How does a protein grip a site that combines the edge of a beta strand, a neighbouring helix and a few acidic side chains? The strand needs backbone hydrogen bonds, the nonpolar surfaces need a close fit, and any covered charge needs a partner. Our target is a Methylobacterium polyhydroxyalkanoic acid synthase, possibly a single domain of it, and our binder is a nanobody. All structures and binding effects here are model predictions, not experimental findings.

Target sequence: MAKPLVVVIPYQIGRAEARRRIDARLGQGRDLVQKAGLTMQDPVWDGDTLAFVVGAMGQTVTGTIAVDDEAARVEVKLPMLLGMFSGKVGQVIADKGGELFAA

Starting nanobody: EVQLVESGGGLVEAGGSLRLSCVASGLTIRLYDMAWFRQVPGQEREFVSHIDGNDGSTYYADSVKGRFTISRDNAKNAMYLQMNELKPDDTAVYYCAARAQIIGSFDRNLKYNFWGQGTQVTVSS

Here is the predicted structure of the unmutated complex.
């Protein structure tokens, strides 16, 4: 089983605002995935954790965004073939998350 | 506003010791990966040491391994660099740096997003 990629994105905007910003971007995110020829199940909140599933060419990428008062914890299960890119994928997640949660 | 403020630099004779501090405001160091870099004027910044925010794992450049120790105090929101057996080649401006945690193996080539203003360390022979 491949090791999950975990990125911690700190913020000062608080849990409620972080959650609001994620919700505001869900439609945009779905549109981008579909335009890239990928599939995406409807993301689902369980408490303050958003779960998502993206499919491509017989591979499944699953992940969660757990929202807390000080940070969001993003976990992504990458297929083993993509493991070599985990550092770069993590940096992109950190950069985009930092932009999303900027005060 | 995020600020990283280094202190503890100074002039020391070869073989001596210094302890650098980095105090953060506007960010909680427990939530970040932290590092020290150094720079001699006219040269590129050089990696010195890194401490993983998740598990506290430490990493060092070969040139300082065994002589320098990175540590942190989450309660004081501070990171430290204990520098022993100092050499003239250690003379540089030392910078504190931070980035979002990417949990797993260390990769010094990934970008650090926050930087301090630096503290001068001068080692005389």
């Amino acid at each position: 089983m491949a090791k999950p990629l975990v990125v911690v994105i700190p913020y000062q905007i608080g849990r409620a605002e972080a959650r609001r910003r994620i919700d505001a971007r869900l439609g945009q995110g779905r549109d981008l995935v579909q335009k890239a020829g990928l599939t995406m199940q409807d993301p689902v909140w369980d408490g303050d954790t958003l779960a998502f599933v993206v499919g491509a060419m017989g591979q499944t990428v699953t992940g969660t965004i757990a929202v807390d008062d000080e940070a969001a914890r993003v976990e992504v299960k990458l297929p083993m073939l993509l493991g070599m890119f985990s550092g770069k994928v993590g940096q992109v997640i950190a950069d985009k998350g930092g932009e999303l949660f900027a005060a | 506003e995020v600020q990283l403020v280094e202190s503890g630099g100074g002039l020391v004779e070869a073989g001596g010791s210094l302890r650098l501090s980095c105090v953060a405001s506007g960010l909680t160091i427990r939530l970040y990966d932290m590092a020290w870099f150094r720079q001699v004027p006219g040269q590129e910044r050089e990696f010195v040491s890194h401490i993983d925010g998740n598990d506290g794992s430490t990493y060092y450049a070969d040139s300082v391994k065994g002589r320098f120790t990175i540590s942190r105090d989450n309660a004081k929101n501070a990171m430290y660099l204990q520098m022993n057996e100092l050499k003239p080649d250690d003379t540089a401006v030392y910078y504190c740096a931070a980035r979002a945690q990417i949990i797993g193996s260390f990769d010094r080539n990934l970008k650090y997003n926050f930087w301090g203003q630096g503290t001068q360390v001068t080692v005389s022979s």

Numbering runs sequentially along each chain, without an antibody scheme. Residues belong to the binder unless assigned to the target.

Initially, the backbones of Gln101 and Ile103 in the CDR3 loop hydrogen-bond to target strand residues Val8 and Val6, while Ile102 and Leu110 lean on the target helix. In CDR1, Leu31 and Tyr32 cover target Pro10, and Arg30 forms a salt bridge with target Glu70. Each step edits the parent, the best design so far.

## Step 1

What happens if we change Leu31 to Phe, Ile102 to Thr, Ile103 to Tyr and Leu110 to Gln?

Prediction: The modelled interaction gets far weaker, with no reliable placement of the binder. All four original side chains meet the target. Thr102 and Gln110 may be too polar for the helix around target Gly90 and Gln91, but no single edit can be blamed.

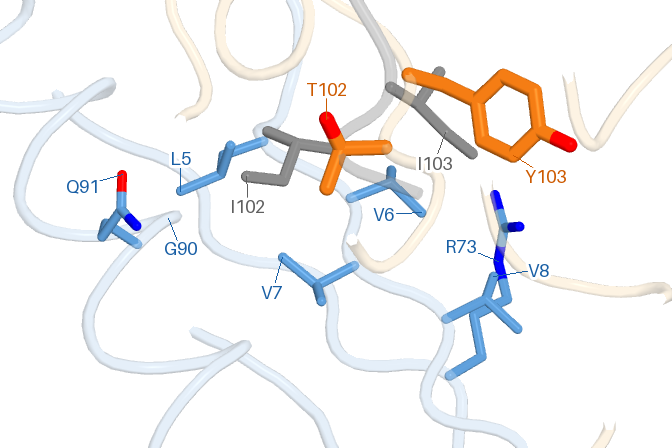
Ile102 to Thr and Ile103 to Tyr near target Val6, Gly90 and Gln91, with old side chains gray, new ones orange and target residues blue. These views use one predicted model apiece and draw its polar contacts as dashes; only those that persist from model to model count as bonds in the text.

## Step 2

How do two aromatic edits fare, Leu31 to Tyr and Leu110 to Phe?

Prediction: The variant is far inferior by the score, and its position is uncertain. Leu31 fits against target Pro10 and Glu70, and Leu110 against target Gly87 and Gln91. Rigid rings may not fit where branched chains do.

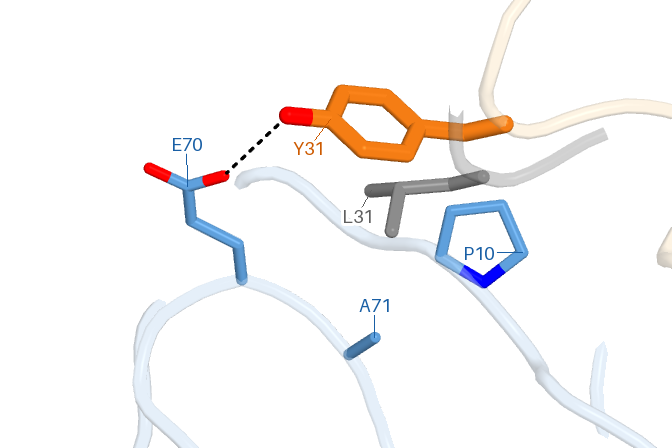
Leu31 to Tyr beside target Pro10, Glu70 and Ala71.

## Step 3

What about Ile29 to Leu, Leu31 to Lys, Asp33 to Asn and Gln101 to Glu?

Prediction: Modelled binding weakens sharply, and no clear complex emerges. Ile29 and Asp33 have no lasting target contacts to lose. The other edits put charges beside nonpolar target Pro10 and Val8, which may be costly.

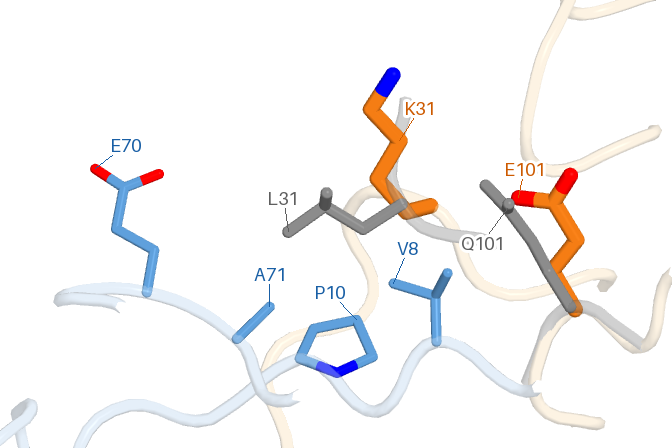
Gln101 to Glu and Leu31 to Lys near target Val8, Pro10 and Glu70.

## Step 4

What follows from Gly26 to Arg with Tyr32 to Arg?

Prediction: A much weaker modelled interaction, without a dependable pose. In the parent, the Gly26 backbone hydrogen-bonds to target Gln12 and Tyr32 lies against target Pro10. Aromatic faces suit proline rings, and arginine is probably a poor substitute.

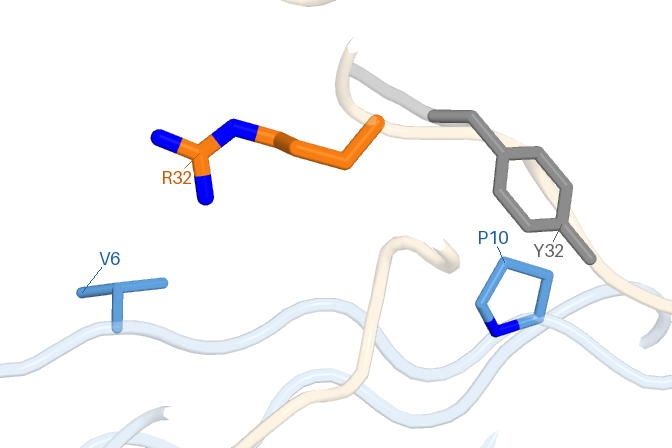
Tyr32 to Arg, laid onto the parent's pose, with target Val6 and Pro10.

## Step 5

Suppose we change Gly26 to Ser, Arg30 to Tyr, Leu31 to Phe and Ile103 to Leu?

Prediction: By the score this is far inferior, and the binding geometry is unresolved. Tyrosine cannot reproduce the salt bridge from Arg30 to target Glu70, though reshaping the contacts with target Pro10 and Val6 could also matter.

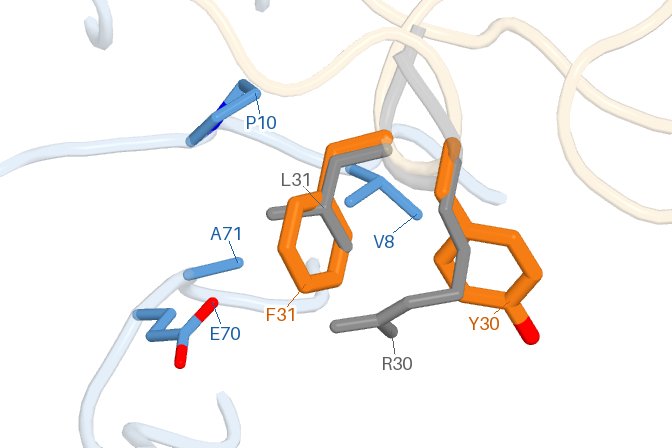
Leu31 to Phe and Arg30 to Tyr near target Pro10 and Glu70.

## Step 6

Where do Arg30 to Lys, Tyr32 to Trp, Ile102 to Val and Leu110 to Arg take us?

Prediction: The modelled interaction gets much weaker, with no trustworthy arrangement. Three edits preserve chemical character, but Val102 has less reach toward the target helix, and Arg110 brings charge to a packing position. The cause remains open.

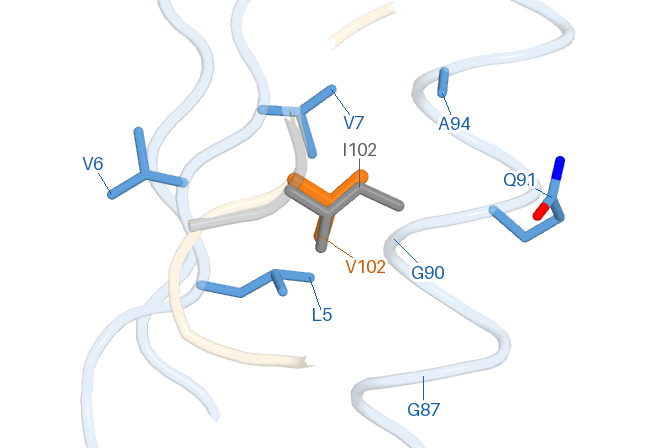
Ile102 to Val among target Val7, Gly90, Gln91 and Ala94.

## Step 7

What if Tyr32 to Arg accompanies Asn113 to Ile?

Prediction: The design is far inferior by the score and finds no settled position. Asn113 only grazes target Asp95 in the parent. The edit shared with step 4 points toward losing the ring on target Pro10, without proving that cause.

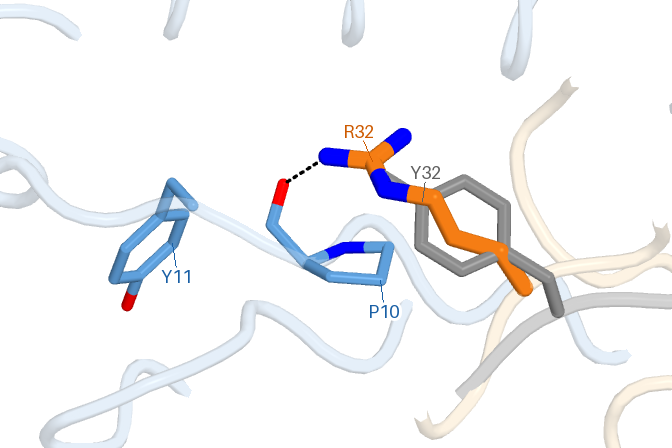
Tyr32 to Arg beside target Pro10 and Tyr11.

## Step 8

How does the site respond to Leu31 to Phe, Tyr32 to Phe, Ile102 to Tyr and Leu110 to Asp?

Prediction: Computed binding is much weaker, and the pose is unreliable. Target Gly90 lets the helix approach Ile102 closely, so tyrosine may crowd it, while Asp110 gives up nonpolar packing. The starting design remains the parent.

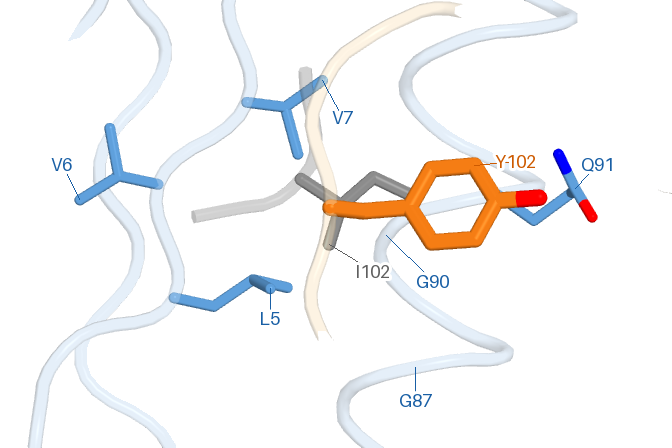
Ile102 to Tyr, laid onto the parent's pose, near target Val7, Gly90 and Gln91.

## Step 9

What comes of Ala100 to Ile and Ser105 to Val, both in CDR3?

Prediction: The modelled interaction gets stronger. Ala100 barely reaches the target, whereas Ile100 packs against target Ile9 and Ala94, linking strand and helix. Ser105 has no stable contact, but Val105 rests on target Ser86 and Gly87.

Ile102 also gains target Ala94, although Gln101 and Leu110 lose packing. Filling gaps with nonpolar branches plausibly outweighs those losses. Both edits enter the new parent.

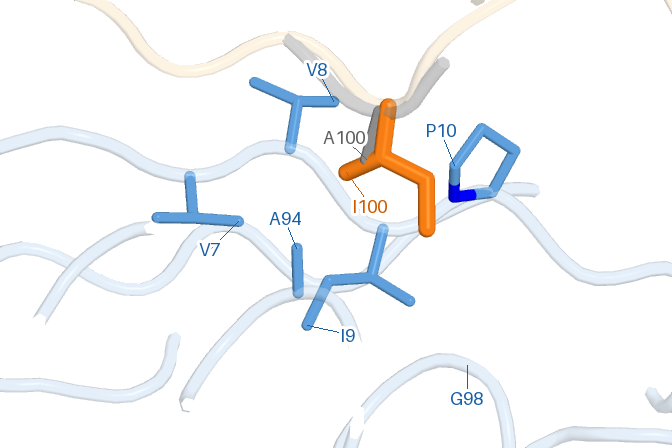
Ala100 to Ile near target Ile9, Pro10 and Ala94.

## Step 10

What do Gln101 to Met, Ile103 to Tyr, Val105 to His and Lys111 to Tyr do?

Prediction: Modelled binding falls steeply, leaving no credible placement. The edits alter both residues paired with the target strand, and histidine may be too bulky for the place Val105 occupies against target Ser86 and Gly87.

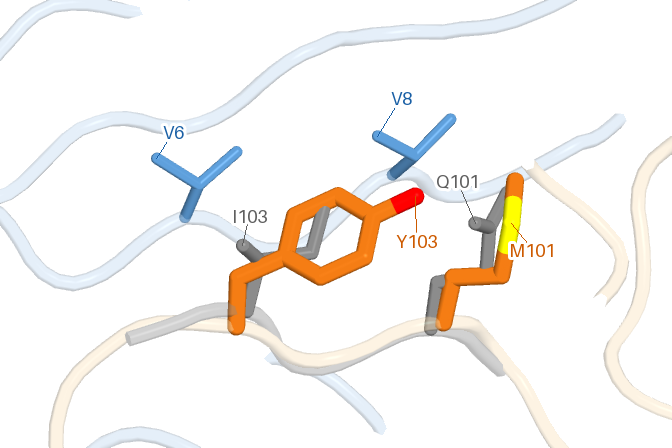
Ile103 to Tyr and Gln101 to Met beside target Val6 and Val8.

## Step 11

And Ile103 to Phe with Leu110 to Asn?

Prediction: This pair is inferior by the score. Phe103 keeps the backbone bond and packing with target Val6 and adds target Val8, while Val105 gains target Leu5. Asn110 loses only a faint touch on target Gly87, so the contacts do not explain the decline.

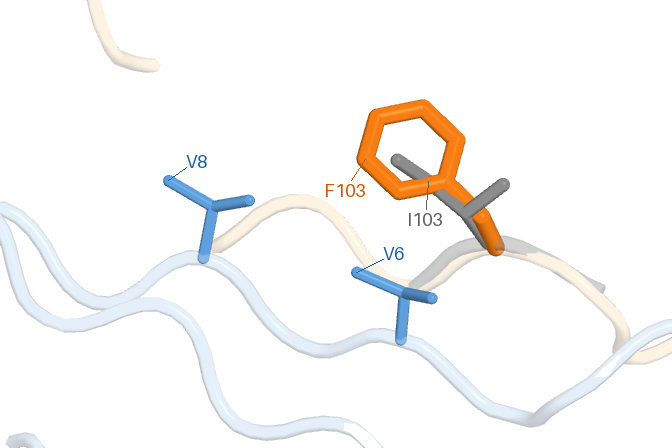
Ile103 to Phe beside target Val6 and Val8.

## Step 12

What is the effect of Ile100 to Pro, Gln101 to Glu, Gly104 to Asn and Val105 to Ala?

Prediction: The modelled interaction gets weaker. Glu101 keeps the strand bond, and new hydrogen bonds join Asn104, Phe106 and Asn113 to target Pro4, Ser86 and Asp95, respectively. However, Pro100 loses target Ile9, Ile102 loses target Ala94, and Ala105 only skims the helix. The polar gains apparently cannot repay the lost packing.

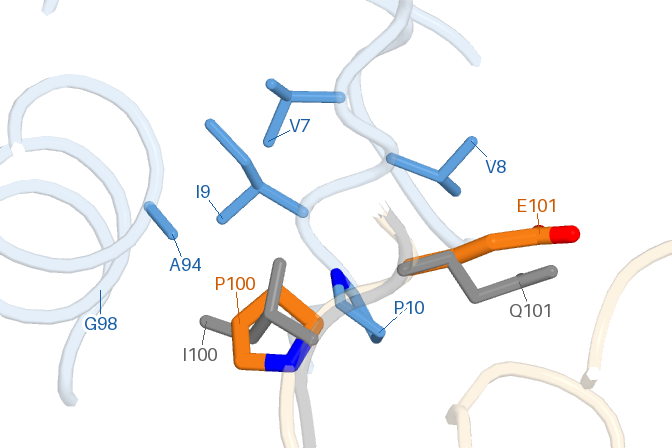
Ile100 to Pro and Gln101 to Glu near target Val8, Ile9 and Ala94.

## Step 13

What happens with Arg30 to His and Lys111 to Asn?

Prediction: Far weaker modelled binding, with the binder's location in doubt. Lys111 only brushes target Gln91 in this parent. Histidine is shorter than arginine and mostly neutral, so losing the bridge to target Glu70 is a plausible cause.

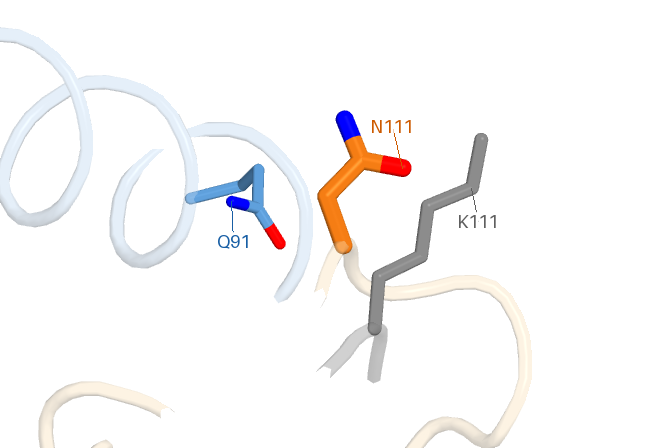
Lys111 to Asn beside target Gln91.

## Step 14

How do Tyr32 to Trp and Ile103 to Phe behave together?

Prediction: The modelled interaction is essentially unchanged. Trp32 covers target Pro10 as tyrosine does, Phe103 retains both kinds of contact with target Val6, and Gln101 regains packing on target Val8. Both rings seem tolerated, but the step 9 design stays the parent.

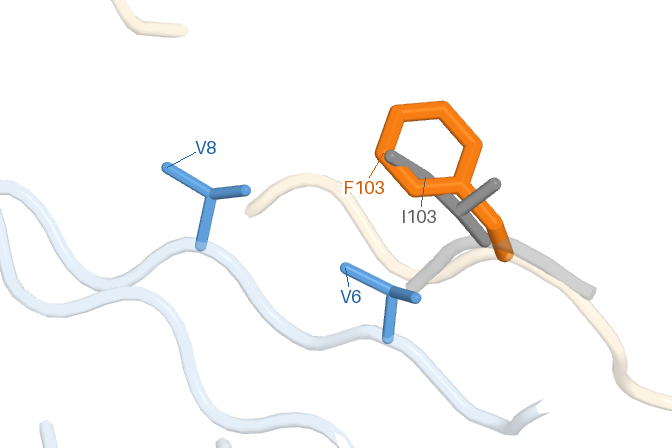
Ile103 to Phe with target Val6 and Val8.

## Step 15

What if Tyr32 to Trp and Ile103 to Phe come with Asp52 to Arg and Asn113 to Gln?

Prediction: The combination is superior by the score, and all four edits carry forward. The rings keep their partners, target Pro10 and Val6. Position 52, in CDR2, makes no steady contact either way, and Gln113 adds only a light touch on target Gln91. Lys111 now packs against target Gln91, and in this design it forms a salt bridge with target Asp95.

Comparison with step 14 implicates Arg52, Gln113 or both, perhaps acting indirectly on the loop.

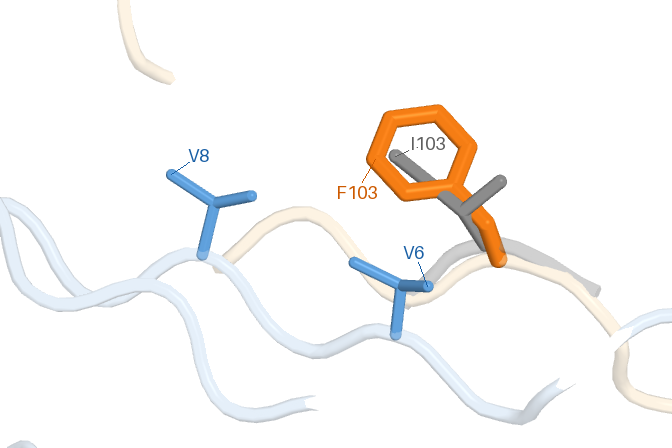
Ile103 to Phe alongside target Val6 and Val8.

## Step 16

What do we expect from Arg30 to Asp and Leu31 to Trp?

Prediction: The modelled interaction gets far weaker. Trp31 extends its packing to target Val8 and Ala71, but Asp30 loses target Glu70 and may repel it. The bridge from Lys111 to target Asp95 also disappears. Broader packing does not appear to replace these charge pairs.

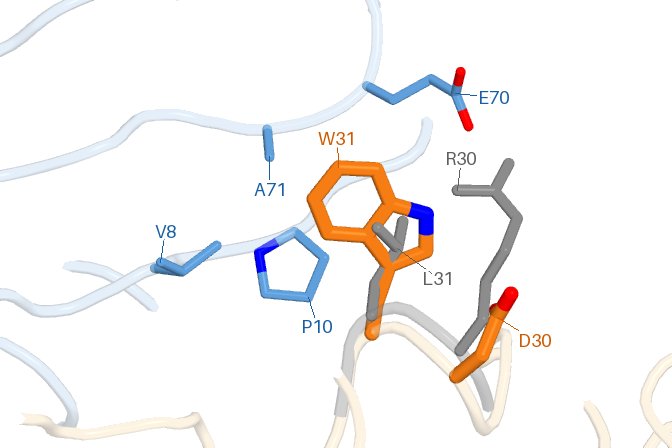
Leu31 to Trp and Arg30 to Asp near target Val8, Pro10, Glu70 and Ala71.

## Step 17

How about Thr28 to Ser, Leu31 to Asn, Phe106 to Ala and Asp107 to Glu?

Prediction: The result is inferior by the score. Asn31 keeps target Pro10 but loses target Glu70, while positions 28 and 107 shed marginal contacts and 106 has none that last. Both salt bridges vanish although neither Arg30 nor Lys111 is edited, suggesting that they depend on their surroundings.

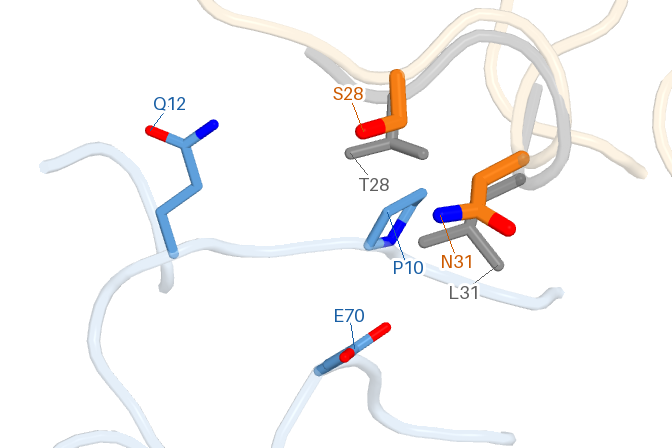
Leu31 to Asn and Thr28 to Ser near target Pro10, Gln12 and Glu70.

## Step 18

What results from Phe103 to Ile with Gly104 to Ser?

Prediction: Modelled binding gets weaker. Ile103 keeps target Val6 and adds target Val8, and Ser104 hydrogen-bonds to the target Val6 backbone, where glycine makes no bond. Yet Lys111 loses both target Gln91 and Asp95. Replacing flexible glycine may shift the loop, though the edits are not separated.

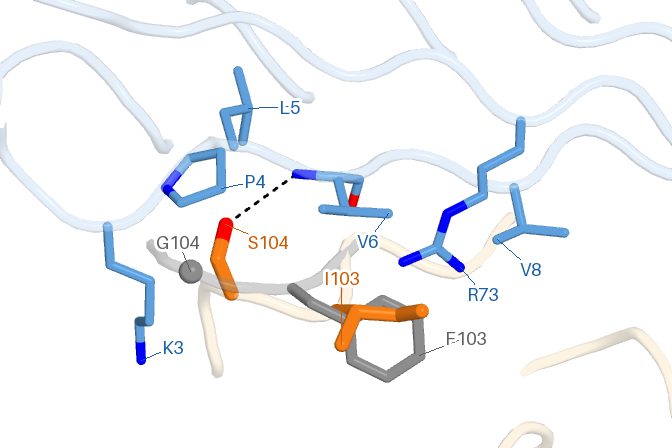
Phe103 to Ile and Gly104 to Ser near target Pro4, Val6 and Val8.

## The design and its site

The overall best is the step 15 design, carrying Trp32, Arg52, Ile100, Phe103, Val105 and Gln113. Its predicted interaction is far stronger than the starting one, with moderate confidence in the interface.

Final nanobody: EVQLVESGGGLVEAGGSLRLSCVASGLTIRLWDMAWFRQVPGQEREFVSHIRGNDGSTYYADSVKGRFTISRDNAKNAMYLQMNELKPDDTAVYYCAARIQIFGVFDRNLKYQFWGQGTQVTVSS

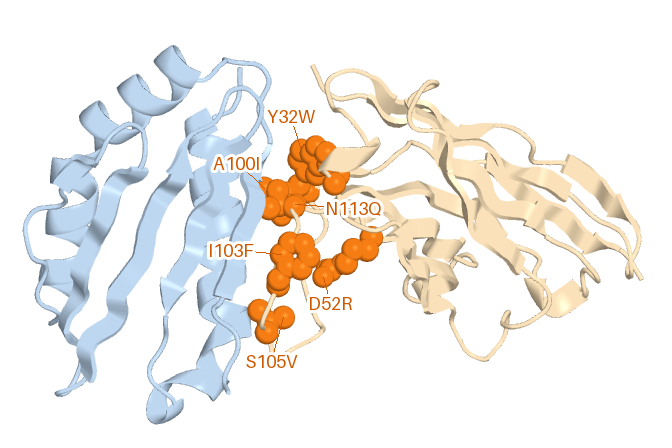
The final complex, with the target pale blue, the binder pale orange and side chains that differ from the start as orange spheres.

So what does this target want? The predictions favor backbone pairing from positions 101 and 103 to target Val8 and Val6, with nonpolar Ile or Phe at 103. They favor branched nonpolar side chains alongside: Ile100 on target Ile9 and Ala94, Ile102 on target Val7 and Gly90, and Val105 on target Ser86 and Gly87. Target Pro10 is best served by Leu31 and an aromatic residue at 32, while long cationic side chains, Arg30 and Lys111, answer target Glu70 and Asp95.

Since every variant combines edits, the cautions are provisional. The predictions argue against replacing Arg30 or Leu31, putting arginine at 32 or tyrosine at 103, disturbing Gly104, and trading the CDR3 packing or the salt bridges for extra hydrogen bonds.